Changes to an antibody Fv against a MobA-like NTP transferase domain

The target is a MobA-like NTP transferase domain-containing protein from unclassified Candidatus Omnitrophota.

Target sequence (residues written without a prefix): MGGEDKAFLEIEGRPIIERLIDTLRPLVKEIIVVTNSPKKYSAYPVKIVEDEIPGQGPLMGIYSGLKGSSTRYNFVAACDMPFLSGALIEYMIKIKDAYDVVVPEIEEKYHPLFGLYSKNCLPVIRRRLKENRLNVRGIFPELKCRFISKEDARIFDRDLSSLMNVNTKEELSRIKPRL

Starting Fv (heavy chain H: and light chain L:, each numbered sequentially): VH: QVQLVQSGAEVKKPGSSVKVSCKASGGTIRDGLTSWVRQAPGQGLEWMGWIIALFGITNYAQKFQGRVIITADESSNTAYMELNSLKSEDTAVYYCAKRPFGKINTPGDDSVNALDIWGQGTMVTVSS VL: DIVLTQTPLSLPVSLGDQASISCRSSQSLVDSDGDNYLHWYLQKPGQSPKLLIYKASNRYSGVPDRFSGSGSGTDFTLKISRVEAEDLGVYFCSQNFQFPIVTFGAGTKLELK

Structure prediction before any mutation:
């Protein structure tokens, strides 16, 4: 509920969720919102998916969205990131071909809730959830990963605005189908 | 291993144009930025511009804006630099050089972020 | 545009000498993470430039450990601990901090006395 409340915070008179939808709609086939509060999103042109096991953090959200998606690749964005760069997302989509995961590594930290995930991740994610190992980055050693450098990200998002969180307490994620 | 092979030397008259090619092998022109850098005889290096072939995005140094056109042809794996309205001071060796998109294969790996692959250079002589 | 000033412009040496080349930037080249976007190239006679040092202090693959880079912000130094014949040529510093713009220093010629 906390992270979803942030999605409705307004910046310049617009809820963050509307900003996210506007940026992502031209880039993807379908927008999936992973939420346990489906009524909050009924006015938006999105598919709603709920977690199989609530309260398991962002790894469960990624699992639920990938499982509910009709596409092999899905772009995952946190609901508190209002300034996504469409150009950076397009870049990540264009370089995905050999990889299971495409995520930025900026200032020696991964941004797993701004990343592209293949359905090939599902077996690894499912096993981790069963073992109660909920850290998202823990799946990366078992997968083919492309990590985007800060210098490459800055070509398409000069200020790294895509990675800006508004109120950093987010536990809910949205998983989006690939174009 | 990626290599860049440039077209041969050219002699041109003032007012004409030159188009230098830069063919990649062992890798793709789509990977990273391809820059053009020139060096007049006995002088230093001068950046002219770059292209991101994957998107067709170009940027030119202000000095060459309006005279230089940088293009890429993915099917031939080749970048091109065309310099128009040639003058005698355009006599130089013209290099292509690449900065590949960085890969970070393990946490904390440092990206090079520099021109690490250079062509052999193409001498262009502009004489009346 | 950021100007890079190299000193000296010519550096005569004997084989086995230590050599030190300076590059000064008109603006800071360090980002918020502490990375310096200053690179060093060597152009041997008749050859294209080759990358030696990236981000101020990192040796590129295959570069001998007698080469070292140091400095931060506006002042940078390239050192060669024992000059060999294959090290002769022109050394350039370059910045790509000012995206999309790239600039080069004027070069330092390392040559035999």
């Amino acid at each position: 509920m906390g992270g979803e409340d942030k999605a409705f915070l307004e910046i310049e008179g617009r809820p963050i969720i509307e900003r996210l939808i506007d940026t992502l709609r031209p880039l993807v086939k379908e927008i999936i919102v992973v939420t346990n509060s489906p009524k909050k999103y009924s006015a938006y042109p999105v598919k709603i998916v709920e977690d199989e096991i609530p309260g398991q953090g962002p790894l469960m959200g990624i699992y639920s969205g990938l499982k509910g998606s009709s596409t092999r690749y899905n772009f995952v964005a946190a609901c508190d990131m209002p300034f996504l760069s469409g150009a950076l997302i397009e870049y990540m989509i264009k370089i995905k071909d050999a990889y299971d995961v495409v995520v930025p590594e900026i200032e020696e930290k991964y941004h797993p809730l701004f990343g592209l995930y293949s359905k090939n991740c599902l077996p690894v994610i499912r096993r981790r959830l069963k073992e109660n190992r909920l850290n998202v980055r823990g799946i990366f050693p078992e997968l083919k990963c492309r990590f985007i450098s800060k210098e490459d990200a800055r070509i398409f998002d000069r200020d790294l605005s895509s990675l800006m969180n508004v109120n950093t307490k987010e536990e809910l994620s949205r998983i989006k189908p690939r174009l | 291993q990626v290599q860049l092979v440039q077209s041969g030397a050219e002699v041109k008259k003032p007012g004409s144009s030159v188009k230098v090619s830069c063919k990649a092998s062992g890798g793709t022109i789509r990977d990273g930025l391809t820059s053009w850098v020139r060096q007049a005889p006995g002088q230093g290096l001068e950046w002219m511009g770059w292209i991101i072939a994957l998107f067709g995005i170009t940027n030119y140094a202000q000095k060459f804006q309006g005279r230089v056109i940088i293009t890429a042809d993915e099917s031939s794996n080749t970048a091109y630099m065309e310099l128009n309205s040639l003058k005698s001071e355009d006599t130089a060796v013209y290099y292509c050089a690449k900065r590949p998109f960085g890969k970070i294969n393990t946490p904390g790996d440092d990206s090079v972020n520099a021109l690490d692959i250079w062509g052999q250079g193409t001498m262009v002589t502009v004489s009346s | 545009d950021i100007v890079l000033t190299q000193t000296p412009l010519s550096l005569p040496v004997s084989l086995g000498d230590q050599a030190s080349i300076s590059c000064r930037s008109s603006q800071s080249l360090v980002d918020s993470d502490g990375d310096n976007y200053l690179h060093w190239y060597l152009q041997k006679p008749g050859q294209s430039p080759k990358l030696l040092i990236y981000k101020a202090s990192n040796r590129y693959s295959g570069v001998p450990d007698r080469f070292s880079g140091s400095g931060s912000g506006t002042d940078f130094t390239l050192k060669i601990s024992r000059v060999e014949a294959e090290d002769l040529g022109v050394y350039f510093c370059s910045q790509n901090f000012q995206f999309p713009i790239v600039t080069f220093g004027a070069g330092t010629k390392l040559e035999l006395k």

All complexes here are modeled, so structures and binding outcomes alike are predictions rather than measurements.

H:L33->F with H:T106->F is expected to weaken binding sharply. In the parent sequence, H:L33 in CDR-H1 grazes I155 and H:T106 in CDR-H3 grazes E105. The candidate cannot be placed reliably on the target. Either new ring may be too bulky, and the parent sequence stays.

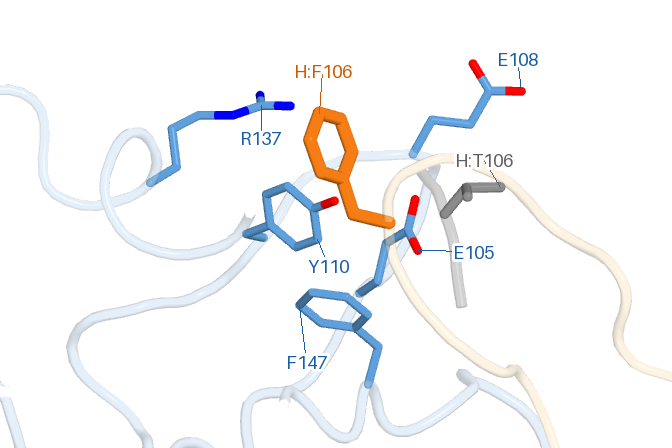
H:T106->F near E105 and F147, overlaid on the earlier pose, with the old side chain gray, the new one orange and target residues blue. These views use one predicted model apiece and draw its polar contacts as dashes; the text counts only contacts that most of the models share.

Under H:R99->A and H:P107->W, both in CDR-H3, predicted binding is far worse. H:R99 forms a salt bridge with D152, and H:P107 rests against Y110. No dependable pose emerges. Alanine cannot pair with the acid, and tryptophan replaces a loop-stiffening proline, so either could be responsible.

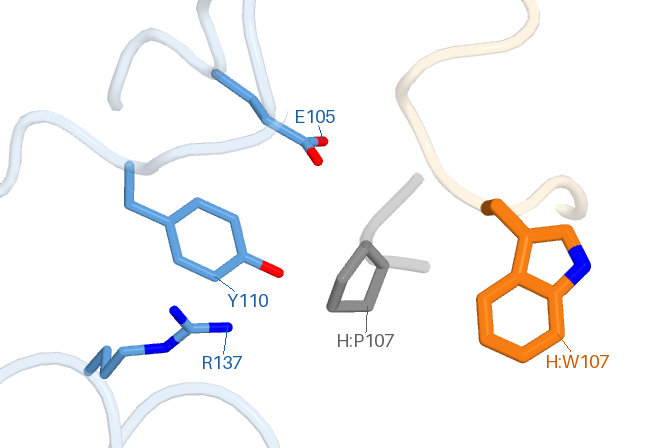
H:P107->W overlaid on the earlier pose, near E105, Y110 and R137.

With H:G102->N and L:Y37->F, the candidate is predicted to underperform the parent sequence. H:N102 in CDR-H3 keeps the backbone hydrogen bond to D152 and adds bonds to R146 and S149, while H:I104 gains a backbone bond with F147. In CDR-L1, however, L:Y37 loses its hydroxyl and its hydrogen bond and packing with E151. That loss may outweigh the gains.

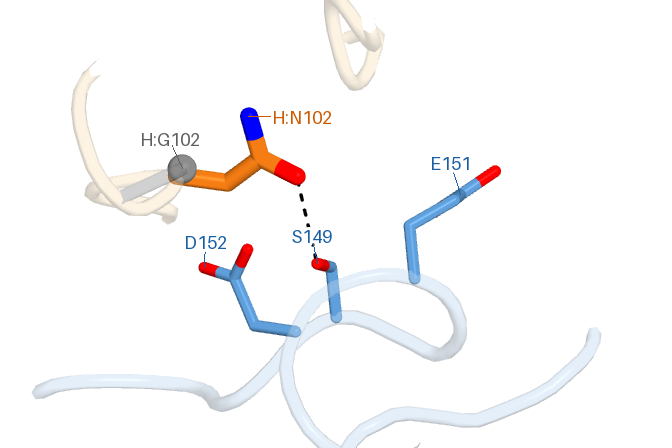
H:G102->N beside S149, E151 and D152.

H:L33->I with H:N105->T is expected to improve binding. H:I33 settles against I155, which leucine only brushes, so the branched shape may suit this hydrophobic helix residue better. In CDR-H3, H:T105 lightly meets Y99, C145 and F147, where asparagine skims only F147. The H:G102 backbone bonds to R146 and the H:I104 backbone to F147, tying the loop to a target strand. The credit cannot be divided, and both changes enter the parent sequence.

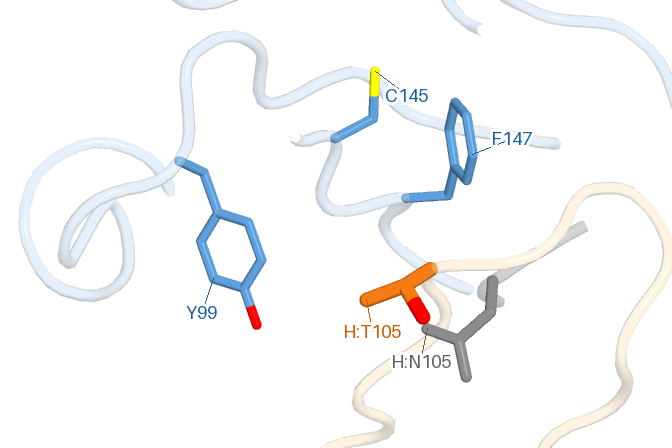
H:N105->T beside Y99, C145 and F147.

Under H:G102->S and H:T106->K, predicted binding is better. Serine keeps the glycine's backbone bonds to R146 and D152. H:K106 makes no lasting contact, whereas threonine grazes F147. H:P107 leaves Y110 and F147, and H:G108 loses its bond to E105. These contacts do not explain the gain, though serine may restrain the loop usefully. Both changes are carried forward.

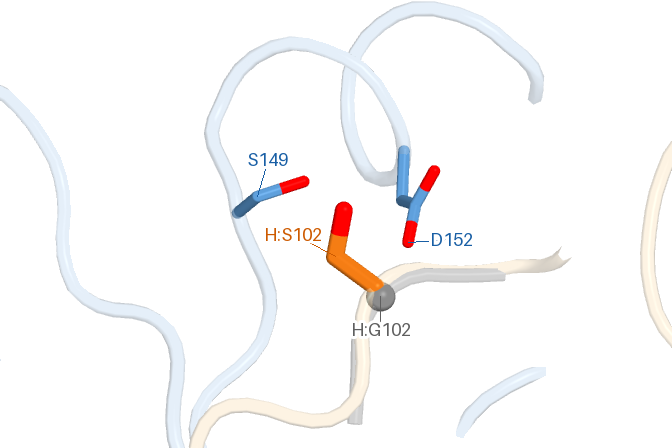
H:G102->S beside S149 and D152.

Carrying H:I52->R and L:Y37->T, the candidate falls far below the parent sequence in predicted binding. H:I52 in CDR-H2 sits at the edge of I155, and L:Y37 hydrogen-bonds to E151. The modeled complex is too uncertain to read. Arginine brings charge toward a hydrophobic patch, and threonine is probably too short to reach E151.

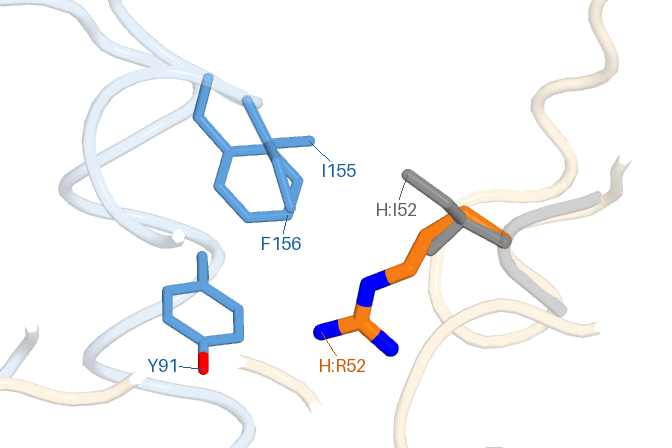
H:I52->R overlaid on the earlier pose, near Y91, I155 and F156.

H:F101->K with H:T105->M is expected to weaken binding greatly. H:F101 in CDR-H3 lies against Y91, D152 and F156, while H:T105 now rests on Y99. The candidate finds no reliable placement. Lysine could in principle pair with D152, but it is probably a poor substitute for a ring among aromatic neighbors.

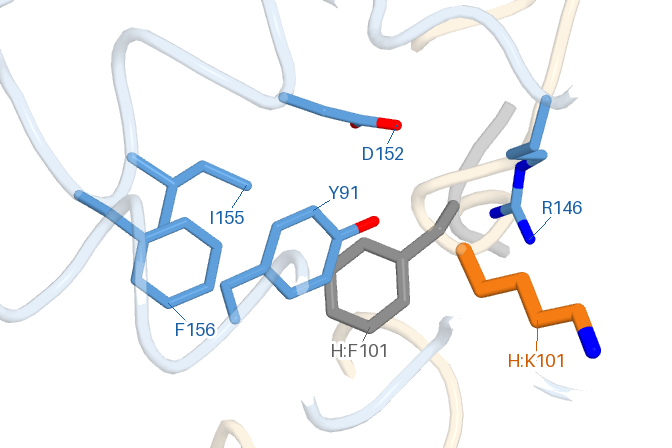
H:F101->K overlaid on the earlier pose, near Y91, D152 and F156.

Under H:L54->E and H:S102->K, modeled binding is much worse. H:L54 in CDR-H2 leans on Y91 and K94, and H:S102 bonds to R146 and D152 through its backbone. No trustworthy pose results. Both new charges have opposite charges nearby, but the loss of leucine's nonpolar surface or crowding at H:102 may matter more.

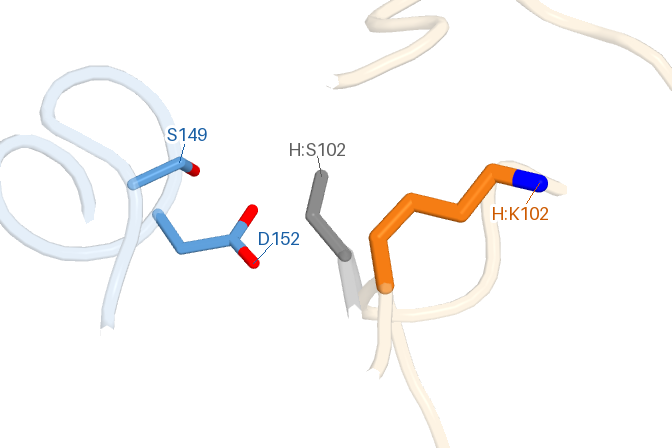
H:S102->K beside S149 and D152.

With H:L54->I and L:D31->S, the candidate is predicted to bind less well than the parent sequence. H:I54 stays against K94 and adds a backbone bond to it, but gives up Y91. In CDR-L1, L:D31 forms salt bridges with K150 and R154, whereas neutral serine only brushes K150. Either loss could account for the decline.

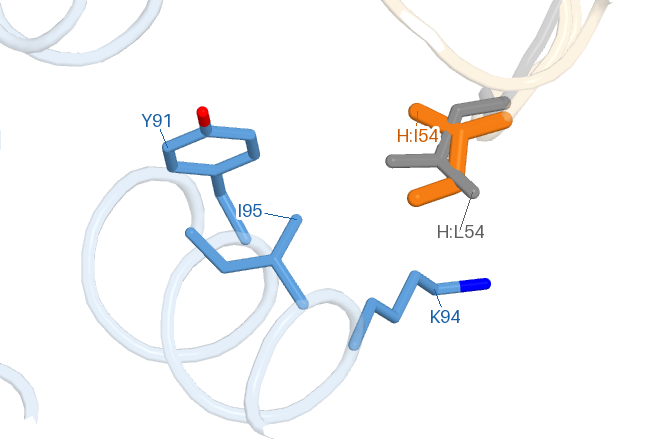
H:L54->I beside Y91, K94 and I95.

L:Y37->I with L:F99->L is expected to weaken binding. Isoleucine has no hydroxyl and loses hold of E151. In CDR-L3, L:F99 lies against I155 and R158, while leucine keeps I155 and trades R158 for R154. The salt bridge from L:D31 to R154 also disappears. The light chain's polar contacts with this helix appear to matter, though the smaller side chain at L:99 may contribute.

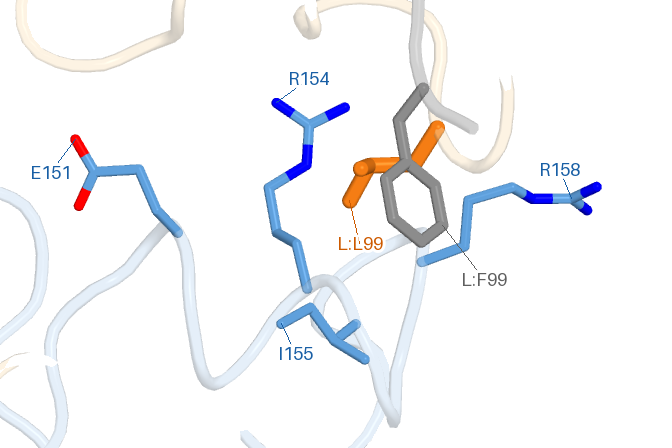
L:F99->L beside R154, I155 and R158.

Under H:R99->D and H:F101->Y, predicted binding is far worse, and no credible complex emerges. Aspartate replaces the salt bridge to D152 with a likely repulsion, while tyrosine adds a hydroxyl to the ring that meets Y91 and F156. The charge reversal seems the harsher change, consistent with the earlier decline when H:R99 is removed.

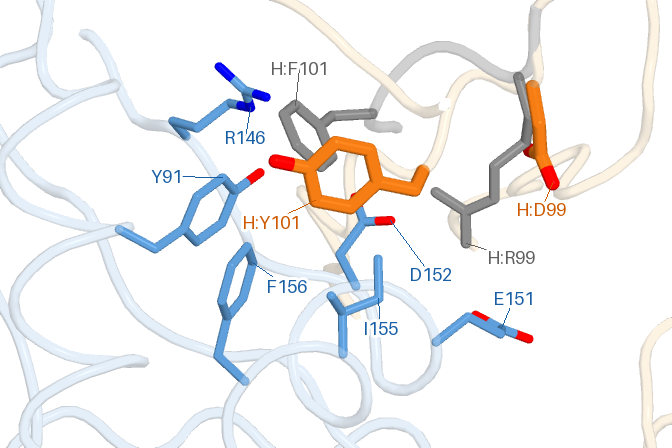
H:F101->Y and H:R99->D overlaid on the earlier pose, near Y91, D152 and F156.

The candidate with H:T105->W and L:D31->W is predicted to underperform the parent sequence. H:W105 leaves Y99 and only skims F147. L:W31 lies against R154 but cannot form aspartate's salt bridges. CDR-H3 picks up contacts with E105, E108 and Y110 while losing its backbone bonds to R146 and F147. The added packing apparently does not repay the lost polar contacts.

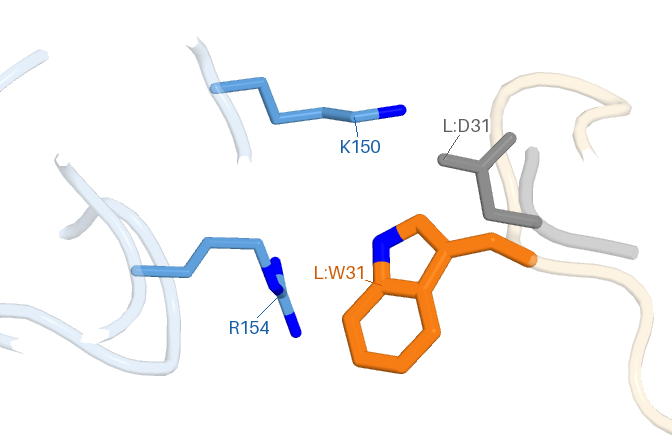
L:D31->W beside K150 and R154.

H:F55->M with H:F101->V is expected to weaken binding severely. In CDR-H2, methionine keeps the phenylalanine's contacts with E90, Y91 and F156 but loses K94. H:V101 gives up Y91, D152 and F156 and merely grazes R146, although H:I52 now reaches F156. The greater contact loss is at H:101, suggesting that valine is too small to fill this site.

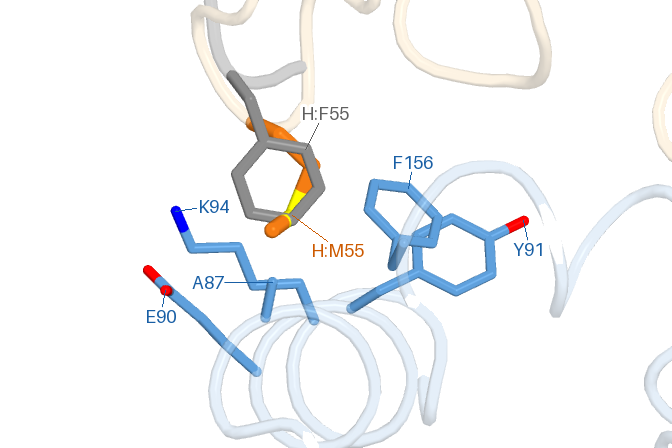
H:F55->M beside E90, Y91, K94 and F156.

Under H:F101->Y and H:T105->A, predicted binding is worse. Tyrosine retains Y91 and D152 but loses F156, and alanine leaves Y99 for a faint contact with F147. In CDR-L1, L:D33 gains a salt bridge to R154 but stops packing against K150, and L:D35 nears the like-charged E107. Tyrosine allows a readable pose here, which points to H:R99->D as the main cause of the larger drop in their shared candidate.

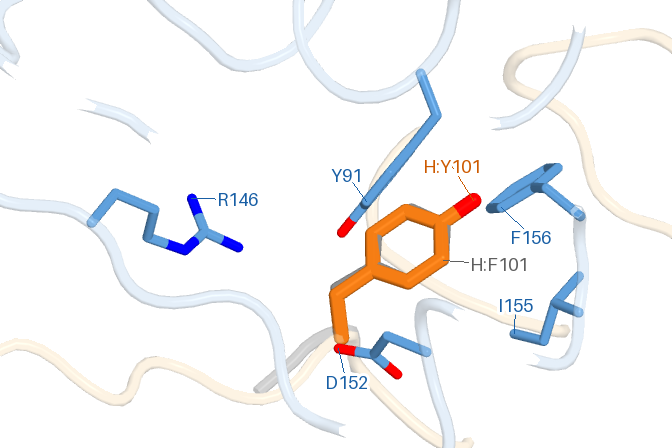
H:F101->Y beside Y91, D152 and F156.

With H:K103->P and H:T105->Y, both in CDR-H3, the candidate trails the parent sequence in predicted binding. Proline sits against R146, which lysine barely reaches, but H:Y105 makes no stable contact in place of threonine's with Y99. The H:S102 backbone trades its bond to R146 for one to S149, and H:I104 meets E105. The loop appears to shift along the strand, and either change could drive this.

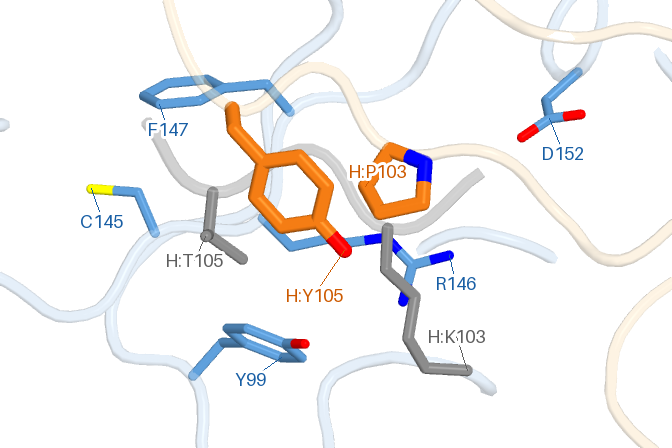
H:K103->P and H:T105->Y beside Y99, R146 and F147.

H:F101->K with H:K103->T is expected to weaken binding drastically, leaving no interpretable pose. The old H:K103 only skims R146, whereas H:F101 is set against Y91, D152 and F156. Lysine at H:101 now accompanies a large drop with different partner changes, making it the likelier cause.

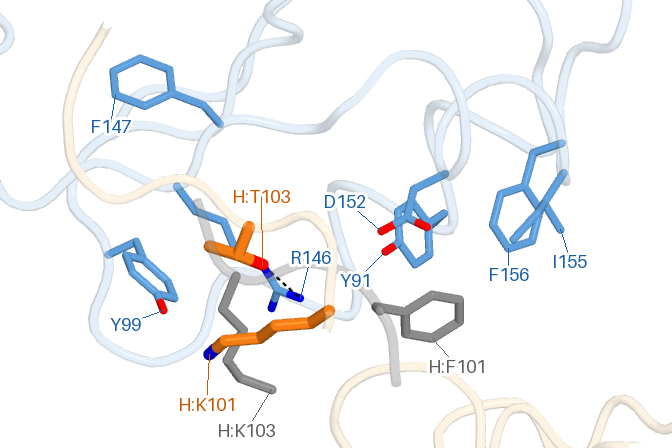
H:F101->K and H:K103->T near Y91, R146, D152 and F156.

Under H:K103->I and H:I104->R, predicted binding is essentially unaffected. H:I103 remains peripheral, brushing Y99 as well as R146. H:R104 keeps isoleucine's backbone bond with F147 and its packing against F147 and S149. It adds a salt bridge to E105 and hydrogen bonds to the backbone of E105, F147 and I148. The cost of shedding water, or L:D35 approaching E107 and L:D33 loosening against K150, may offset these gains. The parent sequence stays.

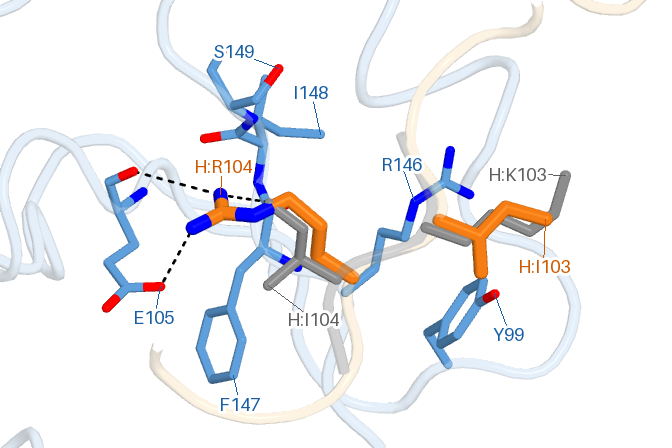
H:I104->R and H:K103->I beside E105, R146, F147 and S149.

The best design overall carries H:L33->I, H:G102->S, H:N105->T and H:T106->K. It is predicted to bind better than the starting Fv, and its modeled interface is moderately confident.

Final sequence: VH: QVQLVQSGAEVKKPGSSVKVSCKASGGTIRDGITSWVRQAPGQGLEWMGWIIALFGITNYAQKFQGRVIITADESSNTAYMELNSLKSEDTAVYYCAKRPFSKITKPGDDSVNALDIWGQGTMVTVSS VL: DIVLTQTPLSLPVSLGDQASISCRSSQSLVDSDGDNYLHWYLQKPGQSPKLLIYKASNRYSGVPDRFSGSGSGTDFTLKISRVEAEDLGVYFCSQNFQFPIVTFGAGTKLELK

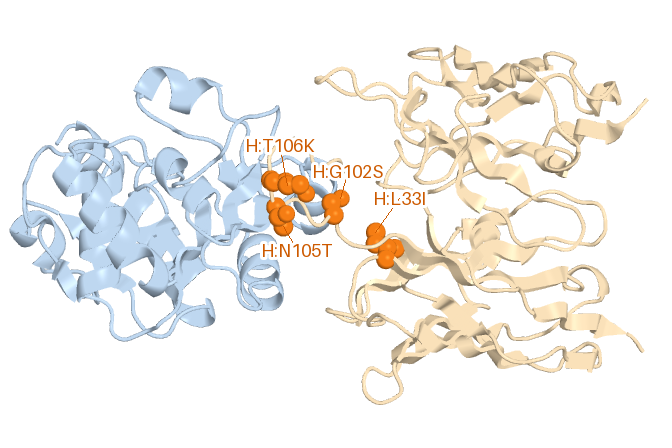
The whole final complex, with the target pale blue, the binder pale orange and side chains that differ from the start as orange spheres.

The predictions favor nonpolar side chains over the target's helical patch of Y91, K94, I155 and F156. Phenylalanine at H:101 appears central, supported by H:F55, H:L54, H:I33 and L:F99. They also favor matched polar partners along the helix from K150 to R154: arginine at H:99 for D152, aspartate at L:31 for K150 and R154, and tyrosine at L:37 for E151. L:D33 and L:D35 also pair with K150, and L:K55 with E151, though these positions are untested.

Along the strand at R146 and F147, the predictions favor backbone hydrogen bonds from CDR-H3, with a small serine at H:102 and threonine at H:105 beside Y99. H:103 and H:104 appear more tolerant, accepting isoleucine and arginine together.

The models argue against removing those polar partners, shrinking the side chain at H:101, putting charge into the nonpolar patch, or adding bulky rings at H:105 to H:107. Extra contacts alone do not ensure better predicted binding. Because every candidate pairs changes, each preference for a single position remains an inference.